# A minibinder for a Listeria N-acetyltransferase

The starting design, a 64-residue minibinder, lay against Listeria 2,3,4,5-tetrahydropyridine-2,6-dicarboxylate N-acetyltransferase, possibly represented here by a single domain.

Target: MAPLSYSYELLKDDVHFILAIGNVDDRFEVAKRVMHIPENRYATIIHPDAYVDRTVKIGAGTYISANAAIMHDVSIGHHTSILTGSVIEYESRIGSFVNISPNATLCGNVCVDDISFVGAGASIIQGITLGKRNLIGAGATVIRDVADNSLALGTPAMSKPRKTETTLFNVFF

Starting design: MSKDSPVIIIGTKPKAIEVADSLLAIKARQVEAEGLDPAERLRVRLLPSDGSNGPLRVERVARR

Backbone model:
């Protein structure tokens, strides 16, 4: 019996699930291995010290940490983590399986597509689109759109195609 | 409708602790604001993604 298959047994109970996995590629892969869990059986968890405007739409399984600030008309997908002290300004659209690391700032009308990782302290200026499966380096200042499957580093950030095995963990260690 | 249903955390120990601390903070606010019975316990269960008792391990399929 596979270890993750134990979720079949737990699903019979009145329980909710959440994926507490920092690496977004790994989080996505685990979600696929437990696809039998319906969306409405995932918890959305918002720390009471987070500010979340009442207009914000949040998908199932998303985690919002203390001191995150999410402004009006933001939408956030499923299984996304918005971490400590991060700021998401108005009208931004955040996908599923995204990680917004501590103290990252997304200015207004920023789009972050699925399975992307925004590093700690990164700043994304207004109107930027980050494609799918992006890695935005810690402290990077993003002033141009970043294509799918890209690594962006620096101030201002420069992007290049990302290799399949590249993660922020692999880049820094 | 995050009522009293248990939350099953699938993940790694450090991330699971972080999420559990947030759930404790939520429960503490409910106890304080609503006068809930302090004997009511937060129901949290760690399920490692590989089902082991250790930290979550997800095999990354990579060929060099």

The binder's first strand and flanking residues formed backbone hydrogen bonds with target H16, I18 and A20. Its first helix ran across target Y63, I45 and P48, while a later loop reached target Y6, S7 and V30.

All structures and binding outcomes were computed from modelled interfaces, not measured. Each variant was compared with the parent sequence, the best design up to that point.

## 1. Position 51

With G to A at position 51, the binder was predicted to rank alongside the parent sequence. The loop glycine had only grazed target P3, and alanine found no lasting partner, so little seemed at stake.

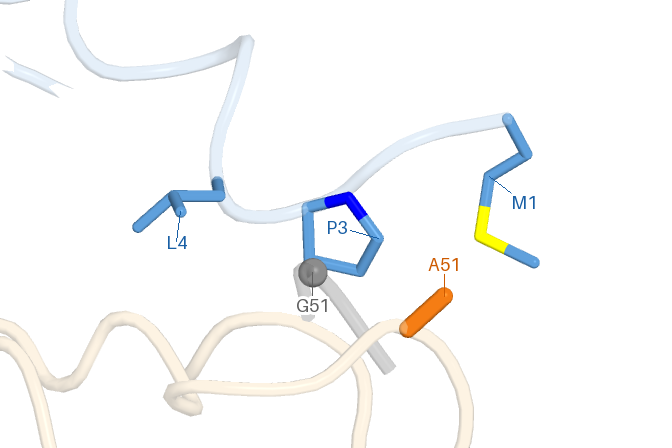
G to A at position 51 near target M1, P3 and L4, with the old side chain gray, the new one orange and target residues blue. Throughout, dashed lines are the polar contacts of just the one model drawn; some don't hold up in repeat predictions, and the text doesn't count them.

## 2. Position 29

The model indicated that R to K at position 29 left binding intact. Lysine kept this helix position's contact with target P48 but lost the salt bridge to target D49, suggesting that the bridge contributed little.

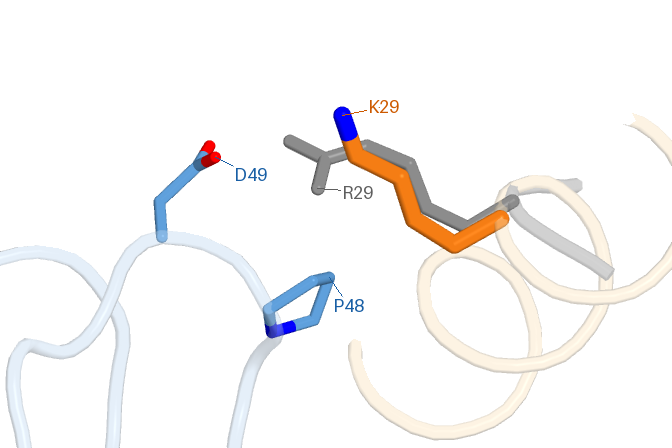
R to K at position 29 beside target P48 and D49.

## 3. Positions 20 and 51

A to R at position 20 and G to D at position 51 left predicted affinity about the same. Neither new charge, in helix or loop, engaged the target. Binder L47 lost its contact with target S7 at no apparent cost.

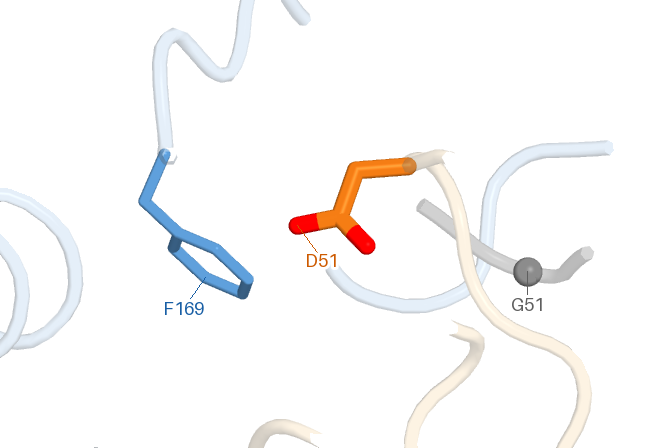
G to D at position 51 near target F169, with the old binder overlaid on the new pose.

## 4. Positions 3 and 18

Next to the parent sequence, the variant with K to T at position 3 and E to Y at position 18 was predicted to bind worse. It could not be placed reliably. Loop residue K3 had been free of the target, whereas helix residue E18 had rested against target Y63, making crowding there a plausible but unisolated cause.

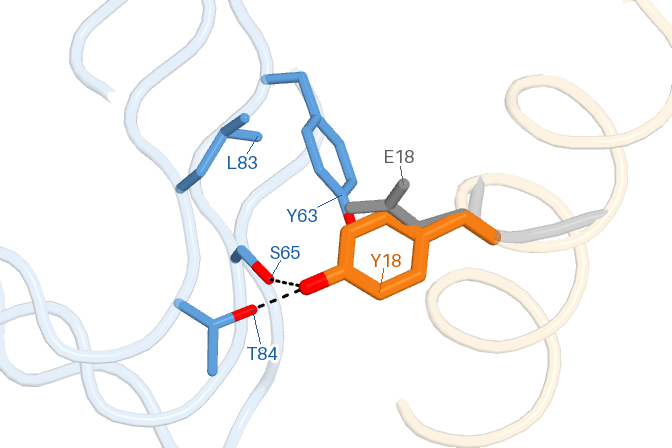
E to Y at position 18 with target Y63, S65, L83 and T84.

## 5. Position 18

With E to D at position 18, predicted binding was level with the parent sequence. The shorter acid traded packing against target Y63 for a backbone hydrogen bond to it, and binder R45 gained a hydrogen bond to target Y6.

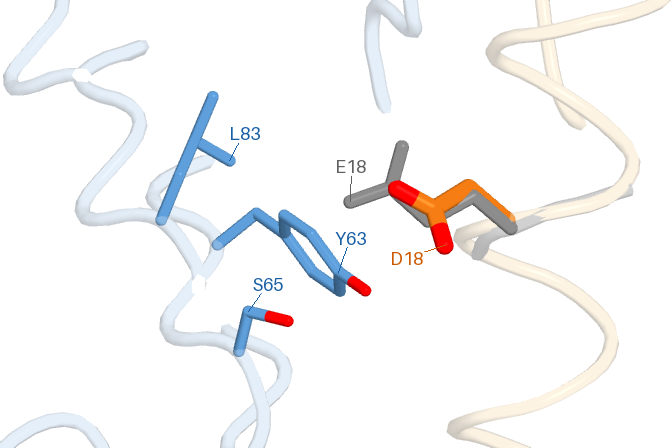
E to D at position 18 with target Y63, S65 and L83.

## 6. Positions 3 and 15

According to the model, K to N at position 3 and K to L at position 15 strengthened the interface. Position 3 remained unengaged. In the helix, lysine had touched target A20 and G22; leucine met target A20, I21 and Y63, a largely nonpolar patch suited to an uncharged side chain. Binder E18 also gained hydrogen bonds to target Y63 and S65. Leucine was the likelier contributor, though untested alone, and both substitutions were carried forward.

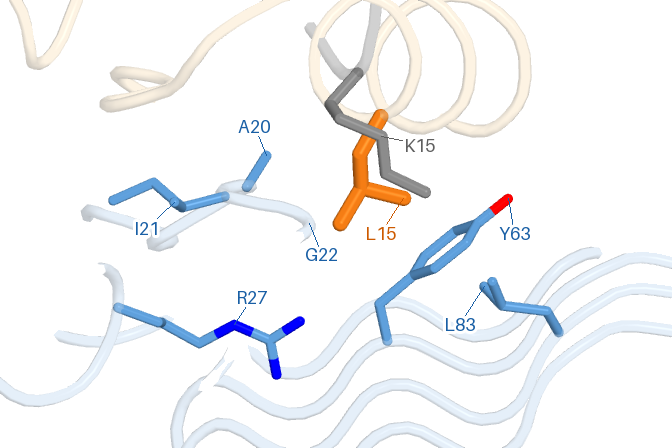
K to L at position 15 among target A20, I21, G22, R27, Y63 and L83.

## 7. Position 7

V to A at position 7 sharply weakened predicted affinity, leaving no dependable pose. Valine had only brushed target H16, I18 and I45. Its branched side chain favors strand geometry, so it may have supported the binder's pairing strand.

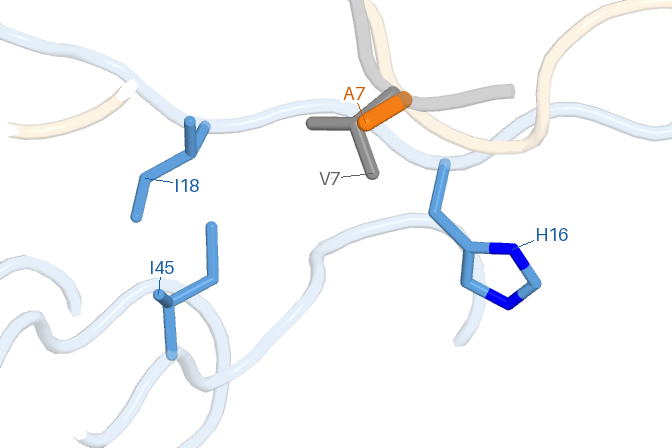
V to A at position 7 with target H16, I18 and I45.

## 8. Positions 6 and 54

The variant with P to T at position 6 and G to F at position 54, both in loops, was predicted to bind about as well as the parent sequence. Threonine preserved proline's contact with target V15 and backbone bond to target H16. Phenylalanine, like glycine, found no steady partner.

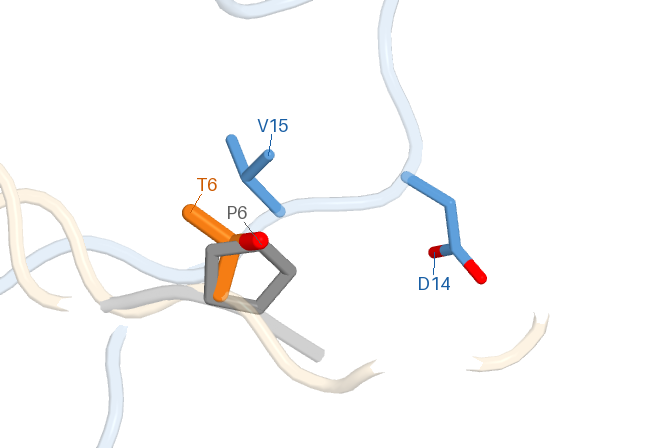
P to T at position 6 beside target D14 and V15.

## 9. Positions 23 and 25

With L to F at position 23 and A to P at position 25, predicted binding fell far below the parent sequence. The original helix residues had met target I45 and target H47 and P48, respectively; the variant had no reliable placement. Phenylalanine could have crowded the interface, or proline disrupted the helix.

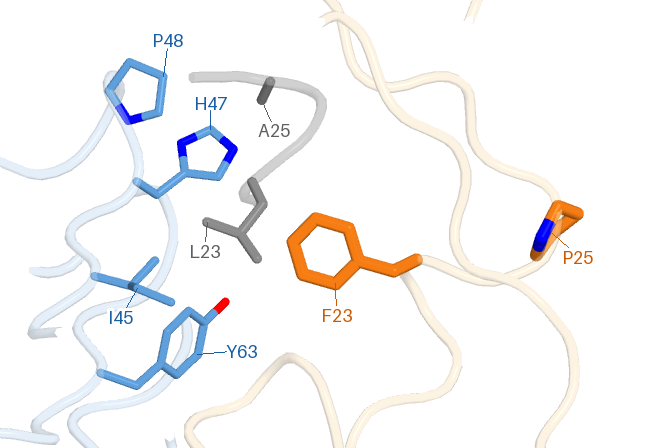
L to F at position 23 and A to P at position 25, overlaid on the earlier pose, with target I45, H47, P48 and Y63.

## 10. Position 16

In the model, A to V at position 16 greatly weakened binding, and no convincing pose emerged. Alanine had just reached target A20. Valine is bulkier and less suited to helices, so it may have disturbed a tight fit.

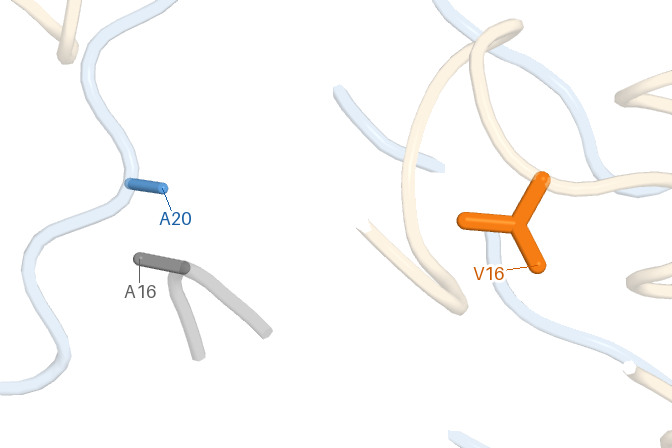
A to V at position 16, overlaid on the earlier pose, near target A20.

## 11. Position 6

P to T at position 6, alone this time, left predicted affinity essentially unchanged. Contacts with target V15 and H16 survived, as expected where the backbone supplies the hydrogen bond. Binder S5 let go of target D14 without evident penalty.

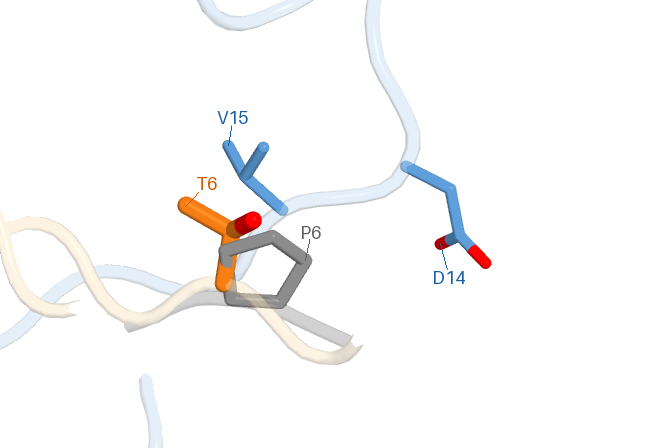
P to T at position 6 with target D14 and V15.

## 12. Positions 15 and 52

Relative to the parent sequence, L to I at position 15 with S to T at position 52 was predicted to bind worse. Isoleucine retained target A20 and I21 but missed Y63, and binder E18 lost its side-chain bonds to target Y63 and S65. Loop position 52 gave up only a glancing contact with target M1. Leucine's shape probably fitted better, although the substitutions were not separated.

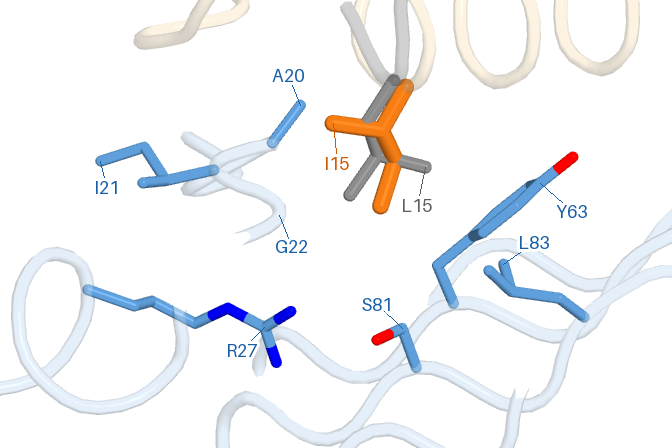
L to I at position 15 among target A20, I21, G22, R27, Y63, S81 and L83.

## 13. Position 22

With S to I at position 22, the binder was predicted to rank far below the parent sequence. Serine had nestled against target H47 and Y63, hydrogen bonding to the latter. Isoleucine, which yielded no trustworthy pose, lacks the hydroxyl and was probably too bulky for this helix site.

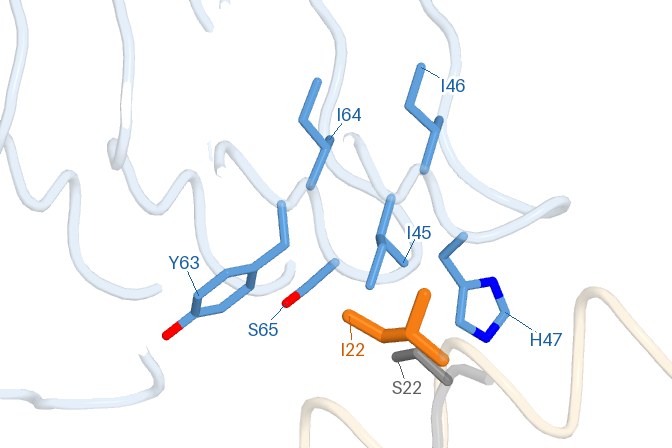
S to I at position 22 with target I45, I46, H47, Y63, I64 and S65.

## 14. Position 10

The model showed I to K at position 10 severely weakening the interface, with no credible placement. This strand residue had lain against target F17 and L19 while its backbone paired with target I18 and A20. Burying a charge there would likely be costly.

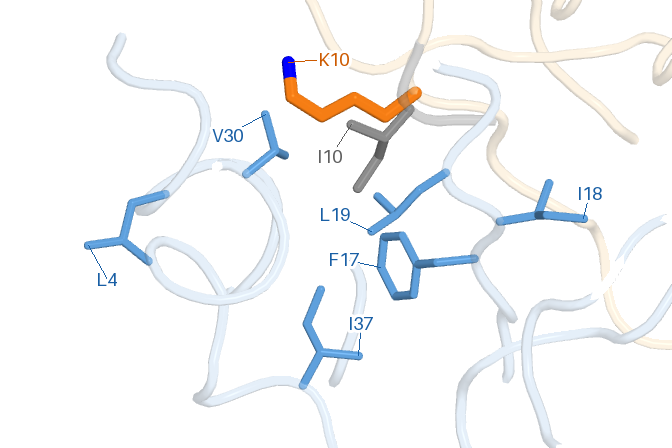
I to K at position 10 among target L4, F17, I18, L19, V30 and I37.

## 15. Position 59

E to Y at position 59 greatly improved predicted affinity and was carried forward. Neither residue, on the binder's third strand, held a target contact. Elsewhere, binder T12 gained contact with target L168, and binder P48 and D50 formed backbone hydrogen bonds with target Y6 and M1, respectively. Tyrosine may have reorganized the binder, but the contacts did not reveal how.

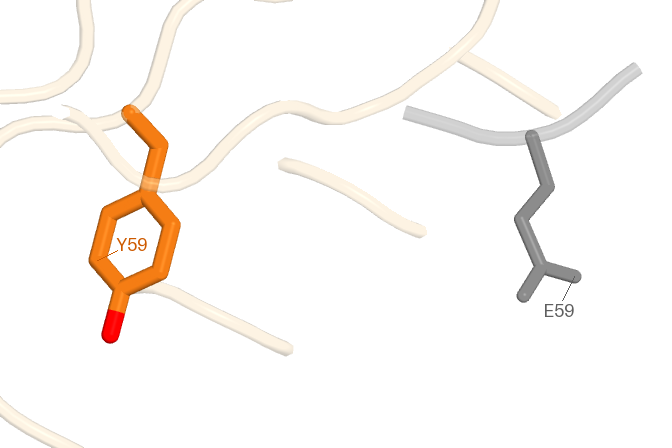
E to Y at position 59, with the old binder overlaid on the new pose and no target residue near enough to draw.

## 16. Positions 22 and 29

Compared with the parent sequence, the variant with S to N at position 22 and R to Q at position 29 was predicted to bind worse. Asparagine kept the hydrogen bond to target Y63 and added one to target H47. Glutamine retained target P48 but lost the bridge to D49. Since lysine had lost that bridge harmlessly, extra bulk at position 22 was a suspect, though removing the charge could also have mattered.

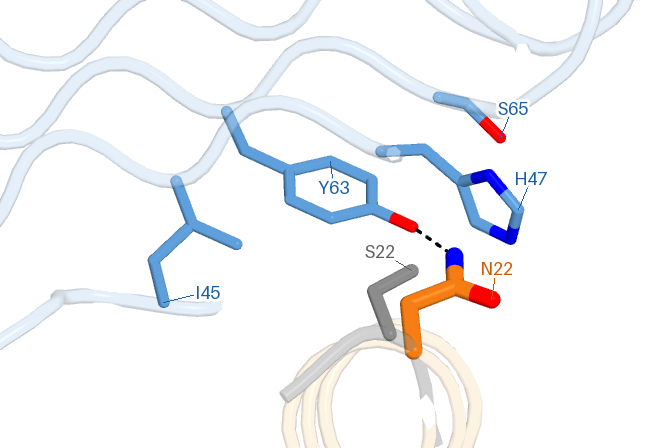
S to N at position 22 with target I45, H47, Y63 and S65.

## 17. Position 55

With P to I at position 55, predicted binding dropped far below the parent sequence. This loop position switched from target L168 to target M1. Binder T12 also lost target L168, and binder P48 lost its bond to target Y6. Proline's rigidity had probably held the loop in a useful shape.

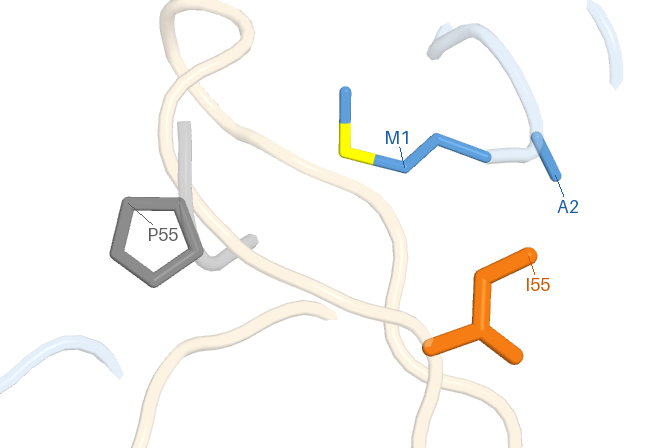
P to I at position 55 near target M1 and A2, with the old binder overlaid on the new pose.

## 18. Positions 18 and 56

The model found that E to N at position 18 and L to I at position 56 left binding about the same. Asparagine replaced glutamate's bonds to target Y63 and S65 with a backbone bond to Y63. In the loop, isoleucine kept target P3, L4 and L168 but lost I21. New contacts from binder N53 to target P3 and L4 may have compensated.

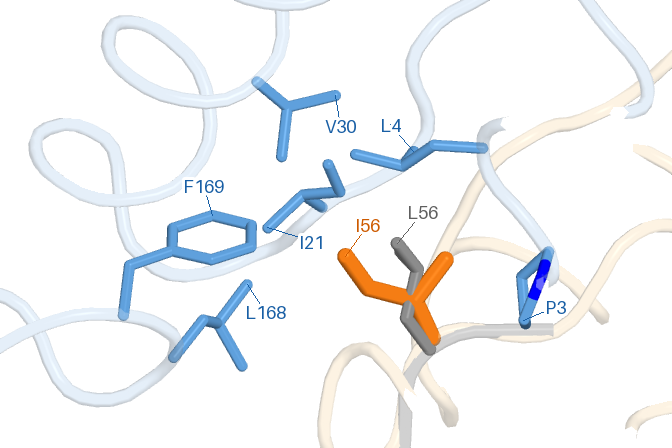
L to I at position 56 among target P3, L4, I21, V30, L168 and F169.

## The best design and what this target wants

Variant 15 was the best overall, predicted to bind far better than the start, with a confidently modelled interface. It carried K to N at position 3, K to L at position 15 and E to Y at position 59.

Final design: MSNDSPVIIIGTKPLAIEVADSLLAIKARQVEAEGLDPAERLRVRLLPSDGSNGPLRVYRVARR

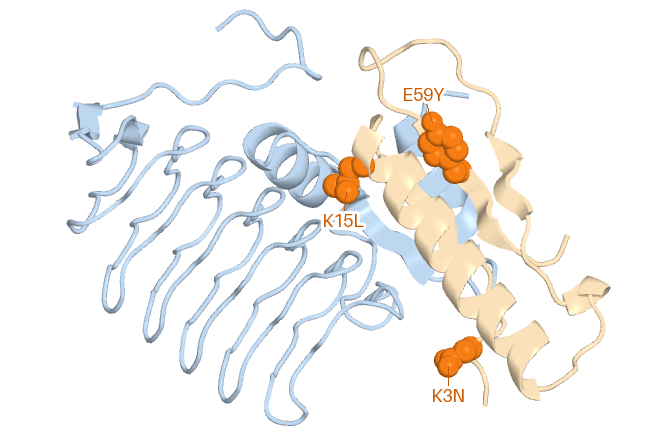
The final complex, with the target pale blue, the binder pale orange and side chains changed from the start as orange spheres.

The predictions favored a hydrophobic binder strand, V7 through I10, paired along target H16 to A20. In the helix, they favored leucine at 15 against target A20, I21 and Y63, a small alanine at 16, and a small hydrogen-bonding serine at 22 beside target Y63. They also favored proline at 55 by target L168, a branched nonpolar residue at 56 over target P3 and L4, and tyrosine at 59 despite its distance from the target.

Binder position 6 tolerated threonine, 18 aspartate or asparagine, and 29 lysine. The predictions argued against shrinking V7, charging position 10, enlarging 16 or 22, replacing P55 with isoleucine, and combining phenylalanine at 23 with proline at 25.